The site on this STAS-like domain-containing protein from Burkholderiaceae mixes nonpolar and charged side chains across helices and strands. A binder has to cover the nonpolar surface without burying polar groups that have no partner. The binder here is a nanobody, numbered sequentially along its chain. All structures are modelled, so read every effect on binding as a prediction, not a measurement.

Target sequence: MKRLVFAPEYTDLASRRLAADLRVDVAKALVDGHFVSIDLRRVESVSESYADELFGILAIGLGLEEFVKRVAILHANGHVLRVIAQALKDRLEEGDAVAARSQIQSLVAAKHASNRRLAHC

Starting nanobody: QVQLQESGGGLVQAGGSLRLSCAASGTTSGFYFDGWYRQAPGKQREWVAGILPGDVTFYADFVKGRFTISRDNAKNTVFLQMNSLKPEDTAVYYCNRYDLGSEDTDGPWGKGTQVTVSS

Modelled complex:
């Protein structure tokens, strides 16, 4: 078990696609049993869509308790932290956080199952 | 180093209310997730509620609508208002603080406060 560090190099994080790419790498590290640090020291701003795609979706997929235990958010300025906190709230308050969490957990399990489908051949 | 102290537990009849407090000593700076957890005999500790800066609150489904988490930053204290208590809420309640802005993920736990709900 180790801690992997991800450090976006852009000062303004706005691309949902880049957030999703990073989330895939972060999620893989977490599934492999690692702790994750996301170092935002170079980041001056984060869009709501980027924060939701990276942090919101990750938190609902893990569950909030596991997310706070295993993900550190380093060196973020106060504005960026507020955007991240709001994205977490908005995602988890979308009317059915339990069902969304279960669906995301099923997608993580399906990723593992798709890796094993070839073993059945 | 932060120390946590829970209080406010006790014996209450079903349908009653209790207010738990978690007083933190030490620094008040940081990106903290403060949470309430509970553990009934023979069961695993489970998360109940949490709060982030800006009073962003989160609740487990089993307590949604009955419990309210809040924080008084001036007193460095987190509260759990527990209403409409049921016998299945009987447990030791713990508070915990995670510093999301740090790689030290082992936040301190309080000693716990017993909540007993009689039928």
């Amino acid at each position: 078990m180790k801690r992997l560090v991800f450090a976006p190099e852009y000062t303004d994080l706005a691309s949902r696609r880049l957030a999703a790419d990073l989330r895939v790498d972060v999620a893989k590290a977490l599934v492999d049993g690692h702790f994750v640090s996301i170092d935002l020291r170079r980041v001056e701003s984060v869009s709501e869509s980027y924060a939701d795609e990276l942090f919101g979706i990750l938190a609902i997929g893990l569950g909030l308790e596991e997310f706070v235990k295993r993900v550190a958010i380093l060196h973020a300025n106060g504005h960026v932290l507020r955007v991240i906190a709001q994205a977490l709230k908005d995602r988890l308050e979308e009317g059915d956080a339990v069902a969304a969490r279960s669906q995301i957990q099923s997608l993580v399990a399906a990723k593992h199952a798709s890796n094993r489908r070839l073993a059945h051949c | 180093q932060v120390q946590l102290q829970e209080s406010g537990g006790g014996l209450v009849q079903a349908g009653g209310s209790l207010r738990l407090s978690c007083a933190a000593s030490g620094t008040t700076s940081g990106f903290y997730f403060d949470g309430w957890y509970r553990q009934a005999p023979g069961k695993q500790r489970e998360w109940v509620a949490g709060i982030l800066p800006g009073d962003v609150t989160f609740y487990a489904d089993f307590v949604k609508g009955r419990f309210t988490i809040s924080r008084d930053n001036a007193k460095n204290t987190v509260f759990l208002q527990m209403n409409s208590l049921k016998p299945e809420d009987t447990a030791v309640y713990y508070c915990n603080r995670y510093d999301l802005g740090s790689e030290d993920t082992d936040g301190p736990w309080g000693k716990g406060t017993q909540v007993t709900v009689s039928s």

Each design mutates one nanobody residue in the best design so far and is compared with it.

The first design changes Leu52 to Asn in CDR2, where the leucine rests on the target's helical Ala85. With this mutation, the nanobody's hold is predicted to loosen greatly. No reliable pose emerges. An amide is probably a poor partner for alanine's methyl group.

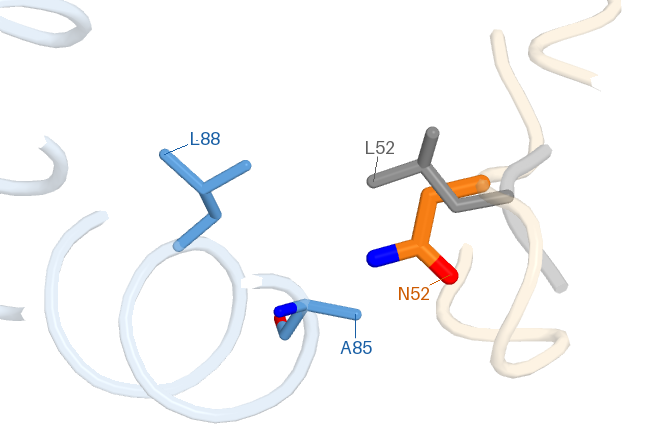
Leu52 to Asn laid onto the earlier pose near target Ala85 and Leu88, with the old side chain gray, the new one orange and target residues blue. Each close-up shows one of several predicted models, with close polar atoms joined by dashes; only those that persist from model to model count as bonds in the text.

Phe33 to Asn alters a CDR1 ring that lies against the target's Leu64 and Val68. The computed result is a regression from the best design so far. The binding position becomes uncertain, plausibly because a small polar group cannot cover these aliphatic side chains.

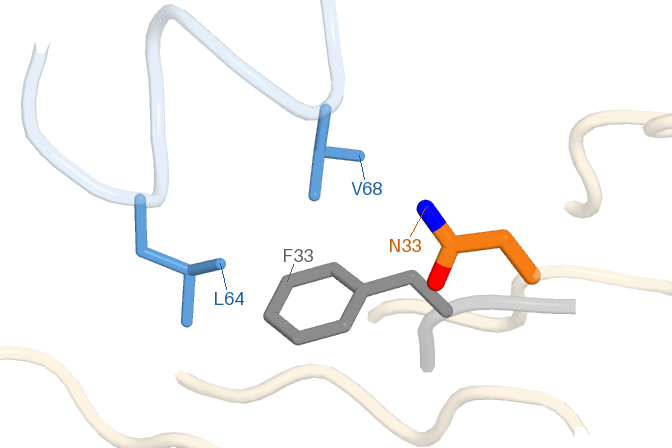
Phe33 to Asn, with target Leu64 and Val68.

Phe58 to Gln replaces a CDR2 ring nestled among the target's Leu64, Leu88, Lys89 and Leu92. This variant is predicted to bind far worse. It has no dependable pose, and the likely cost is lost nonpolar contact with the leucines.

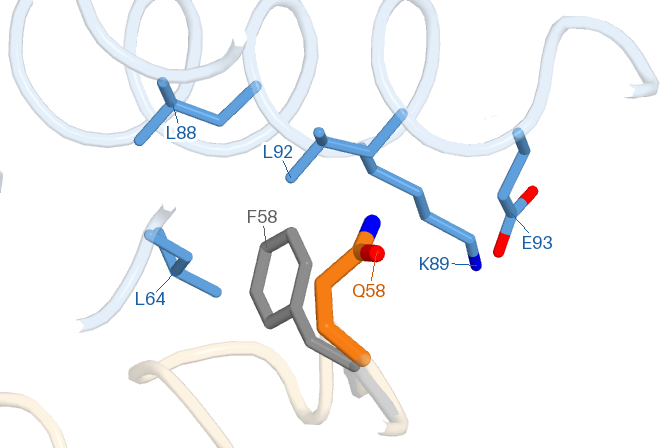
Phe58 to Gln laid onto the earlier pose, with target Leu64, Leu88, Lys89, Leu92 and Glu93.

Glu103 to Arg reverses a charge in CDR3. The glutamate lies against the target's Arg3, Ser37 and Leu74, hydrogen-bonding to Ser37 and, through its backbone, to Arg3. In this variant the modelled hold is much weaker. The complex is not placed with confidence, and repulsion from Arg3 may contribute.

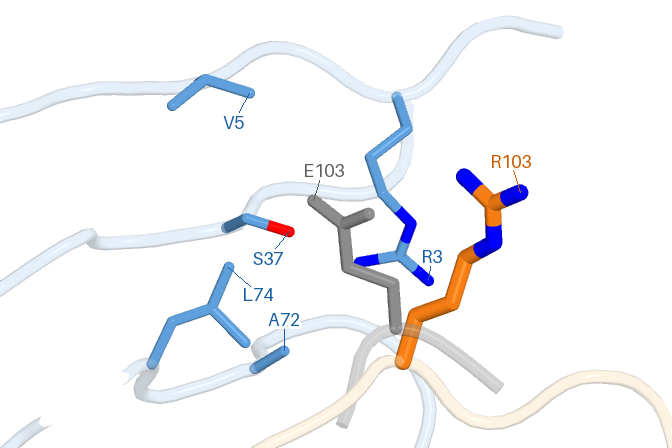
Glu103 to Arg, with target Arg3, Val5, Ser37, Ala72 and Leu74.

Leu52 to Tyr puts an aromatic ring in place of the leucine touching target Ala85. The prediction is weakened binding, and the pose is unreliable. Taken with the asparagine result, this suggests a spot suited to a medium-sized, wholly nonpolar side chain.

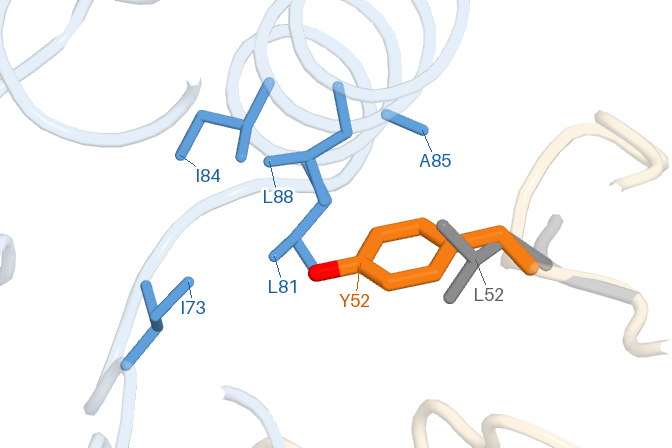
Leu52 to Tyr, with target Ile73, Leu81, Ile84, Ala85 and Leu88.

Gly101 to Leu adds a side chain where CDR3 only grazes the target's Ile73 and Leu74. The mutation is predicted to weaken binding sharply. No trustworthy pose results. The loop may lack room here, or may need a backbone conformation that glycine adopts most easily.

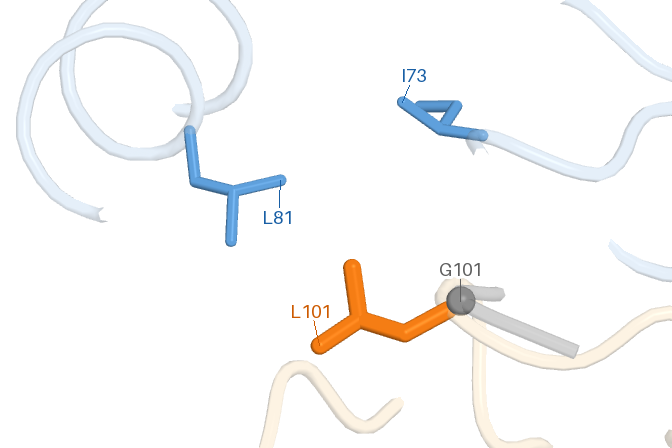
Gly101 to Leu, with target Ile73 and Leu81.

Ser102 to Arg changes the next CDR3 residue, which brushes the target's Ala72 and Leu74. With arginine present, the hold is expected to stay about the same. Its contact is just as faint, so the side chain probably faces solvent. Serine stays.

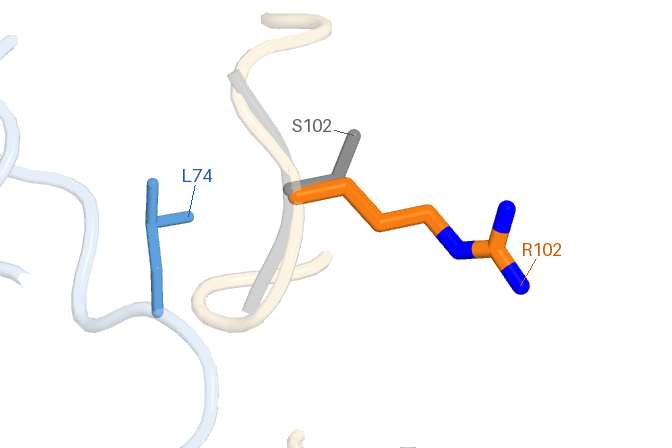
Ser102 to Arg, with target Leu74.

Phe31 to Asn replaces a CDR1 ring that leans on the target's Leu81. The computed result is an improvement, making this the best design so far. Asn31 still touches Leu81, and the backbone of nanobody Thr57 gains a hydrogen bond to target Lys89. The smaller residue may let the nanobody seat better, though its own contacts do not explain the gain.

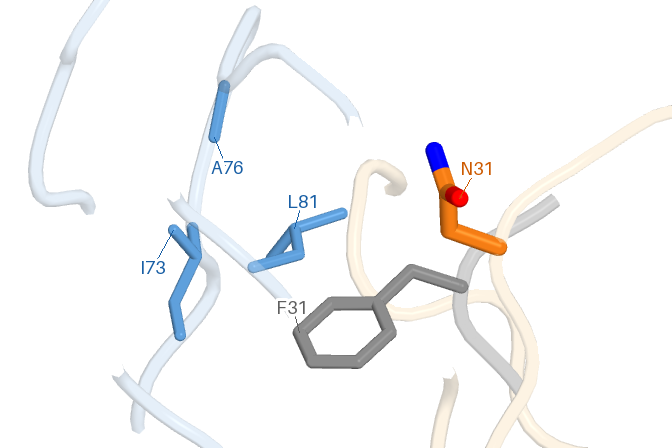
Phe31 to Asn, with target Ile73, Ala76 and Leu81.

With Asn31 carried forward, Glu103 to Asn shortens and neutralizes the side chain that meets the target's Arg3, Ser37 and Leu74. This variant is predicted to bind far worse, and its pose is uncertain. Keeping a polar group is apparently not enough, so glutamate's reach or charge probably matters.

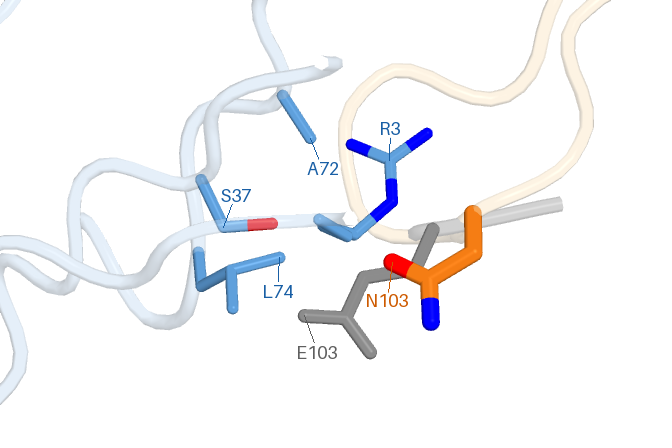
Glu103 to Asn, with target Arg3, Ser37, Ala72 and Leu74.

Leu100 to Phe alters a CDR3 residue that touches target Val68 and forms a backbone-to-backbone hydrogen bond with target Ile73. In this variant the modelled hold is weaker. The bond survives, and the ring meets Ile73 and Leu81 but loses Val68. That trade alone does not clearly explain the decline.

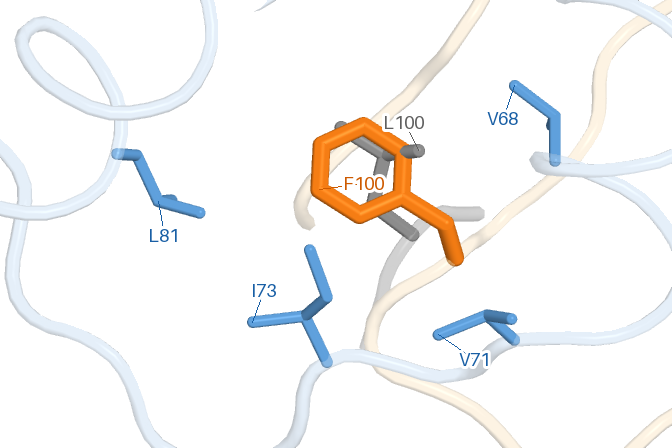
Leu100 to Phe, with target Val68, Val71, Ile73 and Leu81.

Phe58 to Trp enlarges the ring that sits among the target's Leu64, Leu88, Lys89 and Leu92. The prediction is greatly weakened binding. Tryptophan keeps Lys89 and Leu92 and reaches Glu93, but leaves Leu64 and Leu88. Like glutamine, it seems unable to match phenylalanine's fit among the leucines.

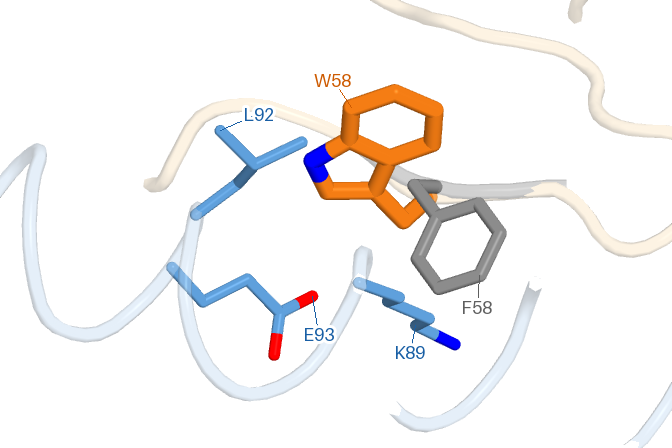
Phe58 to Trp, with the old binder laid onto the new pose, beside target Lys89, Leu92 and Glu93.

Glu103 to Phe puts a nonpolar ring in place of the acid that contacts the target's Arg3, Ser37 and Leu74. The mutation is predicted to weaken binding severely. No convincing pose is found. Basic, neutral polar and aromatic replacements all fare badly, which suggests a need for an acid near Arg3 that can also bond to Ser37.

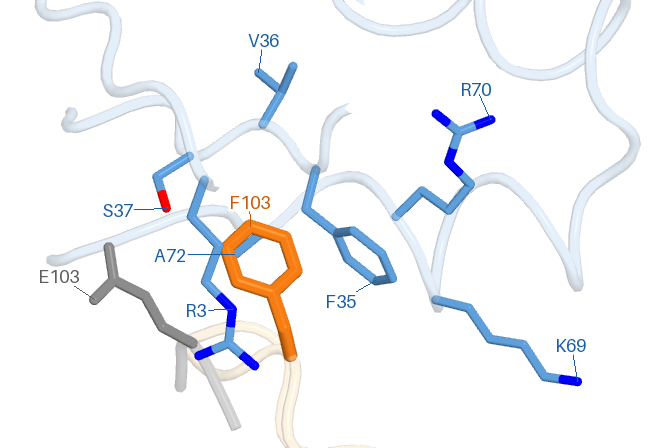
Glu103 to Phe, with target Arg3, Phe35, Val36, Ser37, Lys69, Arg70 and Ala72.

Leu100 to Ile moves the branch point of the residue that touches target Val68 and pairs with the Ile73 backbone. With isoleucine present, the hold is predicted to tighten greatly, and this becomes the best design so far. The backbone bond persists, the Val68 contact goes, and nanobody Tyr98 gains a hydrogen bond to the backbone of target Lys69. Branching near the backbone may favor an extended loop here, since added packing does not account for the gain.

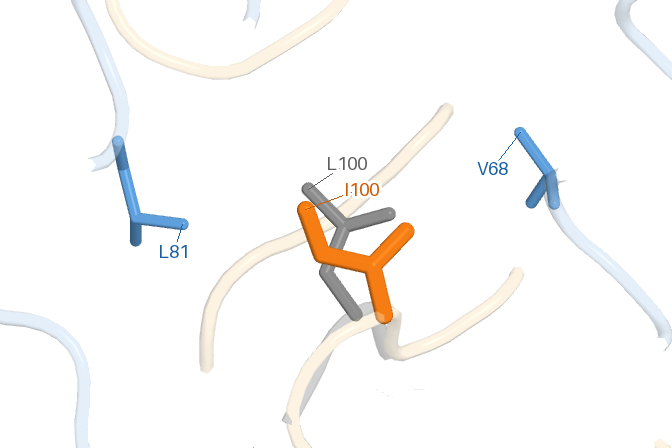
Leu100 to Ile, with target Val68 and Leu81.

With Ile100 carried forward, Asn31 to Phe restores the original ring where asparagine touches target Leu81. The computed result is a large regression. The ring still meets Leu81, but the pose shifts: nanobody Trp47 loses contact with target Leu64, and Tyr98 loses its bond to Lys69. This supports the inference that bulk at position 31 disturbs the seating of the whole nanobody.

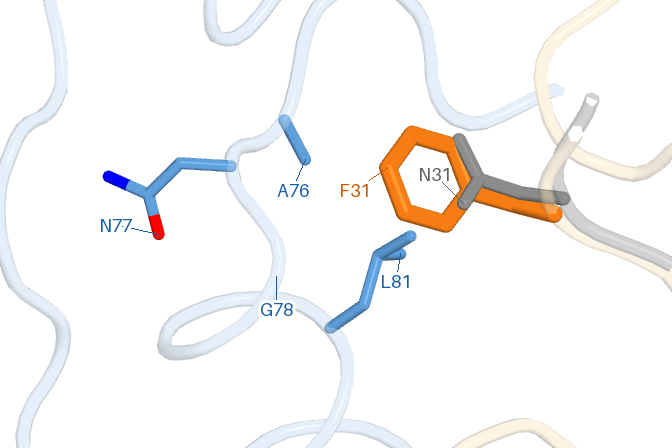
Asn31 to Phe, with target Ala76, Asn77, Gly78 and Leu81.

Ile100 to Trp enlarges a residue whose main contact is the backbone bond with target Ile73. This variant is predicted to bind better and becomes the best design so far. Tryptophan keeps that bond, fits against the target's Val68, Ile73, Leu81, Ile84 and Leu88, and hydrogen-bonds to the Val71 backbone. Framework Tyr37 of the nanobody also gains a hydrogen bond to target Glu65. The indole probably benefits from both deep reach and an NH donor, which phenylalanine lacks.

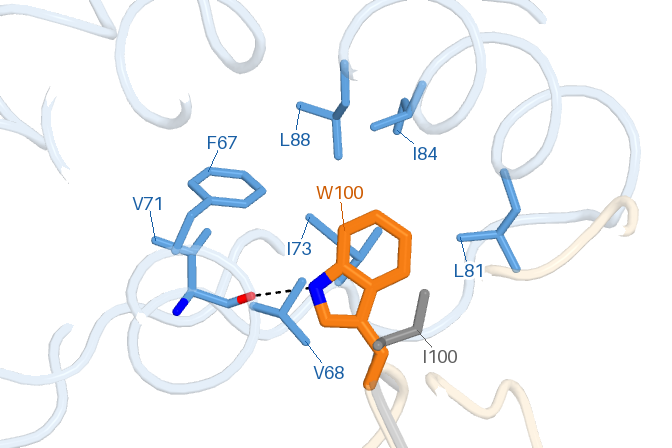
Ile100 to Trp, with target Phe67, Val68, Val71, Ile73, Leu81, Ile84 and Leu88.

With Trp100 carried forward, Val56 to His changes a CDR2 residue lying against the target's Ala85 and Lys89. In this variant the modelled hold is much weaker. Histidine keeps Ala85 but exchanges Lys89 for Gln86, while nanobody Tyr37 gains a hydrogen bond to target Lys69. The larger polar ring probably fits this helix face less well than compact valine.

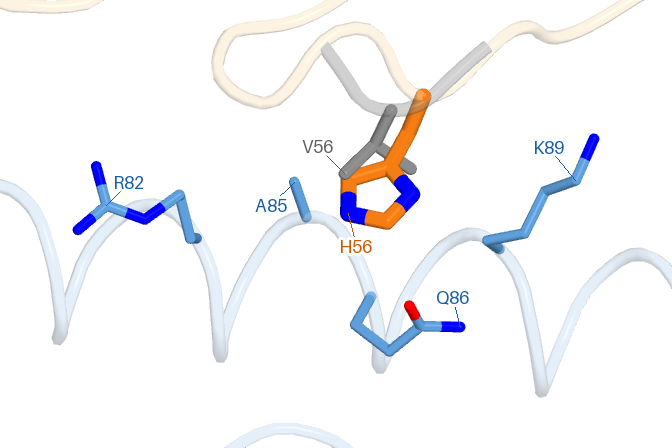
Val56 to His, with target Arg82, Ala85, Gln86 and Lys89.

The best design overall differs from the start by Phe31 to Asn and Leu100 to Trp. It is predicted to bind far better than the starting nanobody, with a confidently modelled interface.

Final nanobody: QVQLQESGGGLVQAGGSLRLSCAASGTTSGNYFDGWYRQAPGKQREWVAGILPGDVTFYADFVKGRFTISRDNAKNTVFLQMNSLKPEDTAVYYCNRYDWGSEDTDGPWGKGTQVTVSS

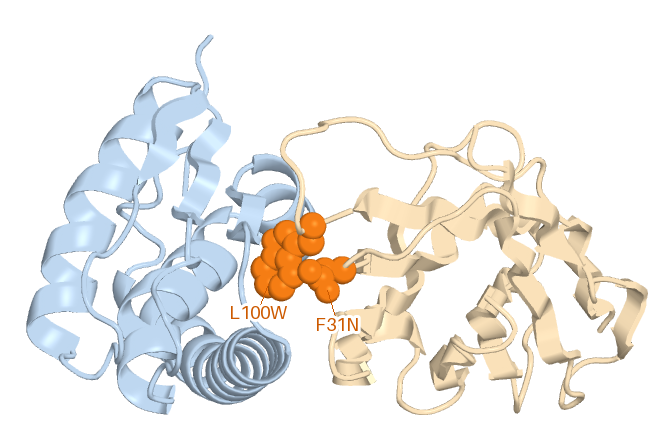
The final complex, with the target pale blue, the nanobody pale orange and the side chains that differ from the start as orange spheres.

The predictions favor a binder that matches the shape of the target's nonpolar surface. Nanobody position 100 does best with tryptophan, which reaches between the helices and bonds to the Val71 backbone while its own backbone pairs with Ile73. Phe33 covers target Leu64 and Val68, and Phe58 fits among Leu64, Leu88 and Leu92. Against target Ala85, the aliphatic Leu52 and Val56 are preferred.

On the strands, the predictions favor glutamate at nanobody position 103, facing target Arg3 and Ser37, and glycine at 101, while 102 tolerates serine or arginine. Position 31 prefers small, polar asparagine even beside target Leu81. Nanobody Tyr37, Thr57 and Tyr98 add modelled hydrogen bonds, though they are not themselves varied. The changes to avoid are amides at 33, 52 and 58, bulkier side chains at 52, 56, 58 and 101, phenylalanine at 31 or 100, and loss of the acid at 103.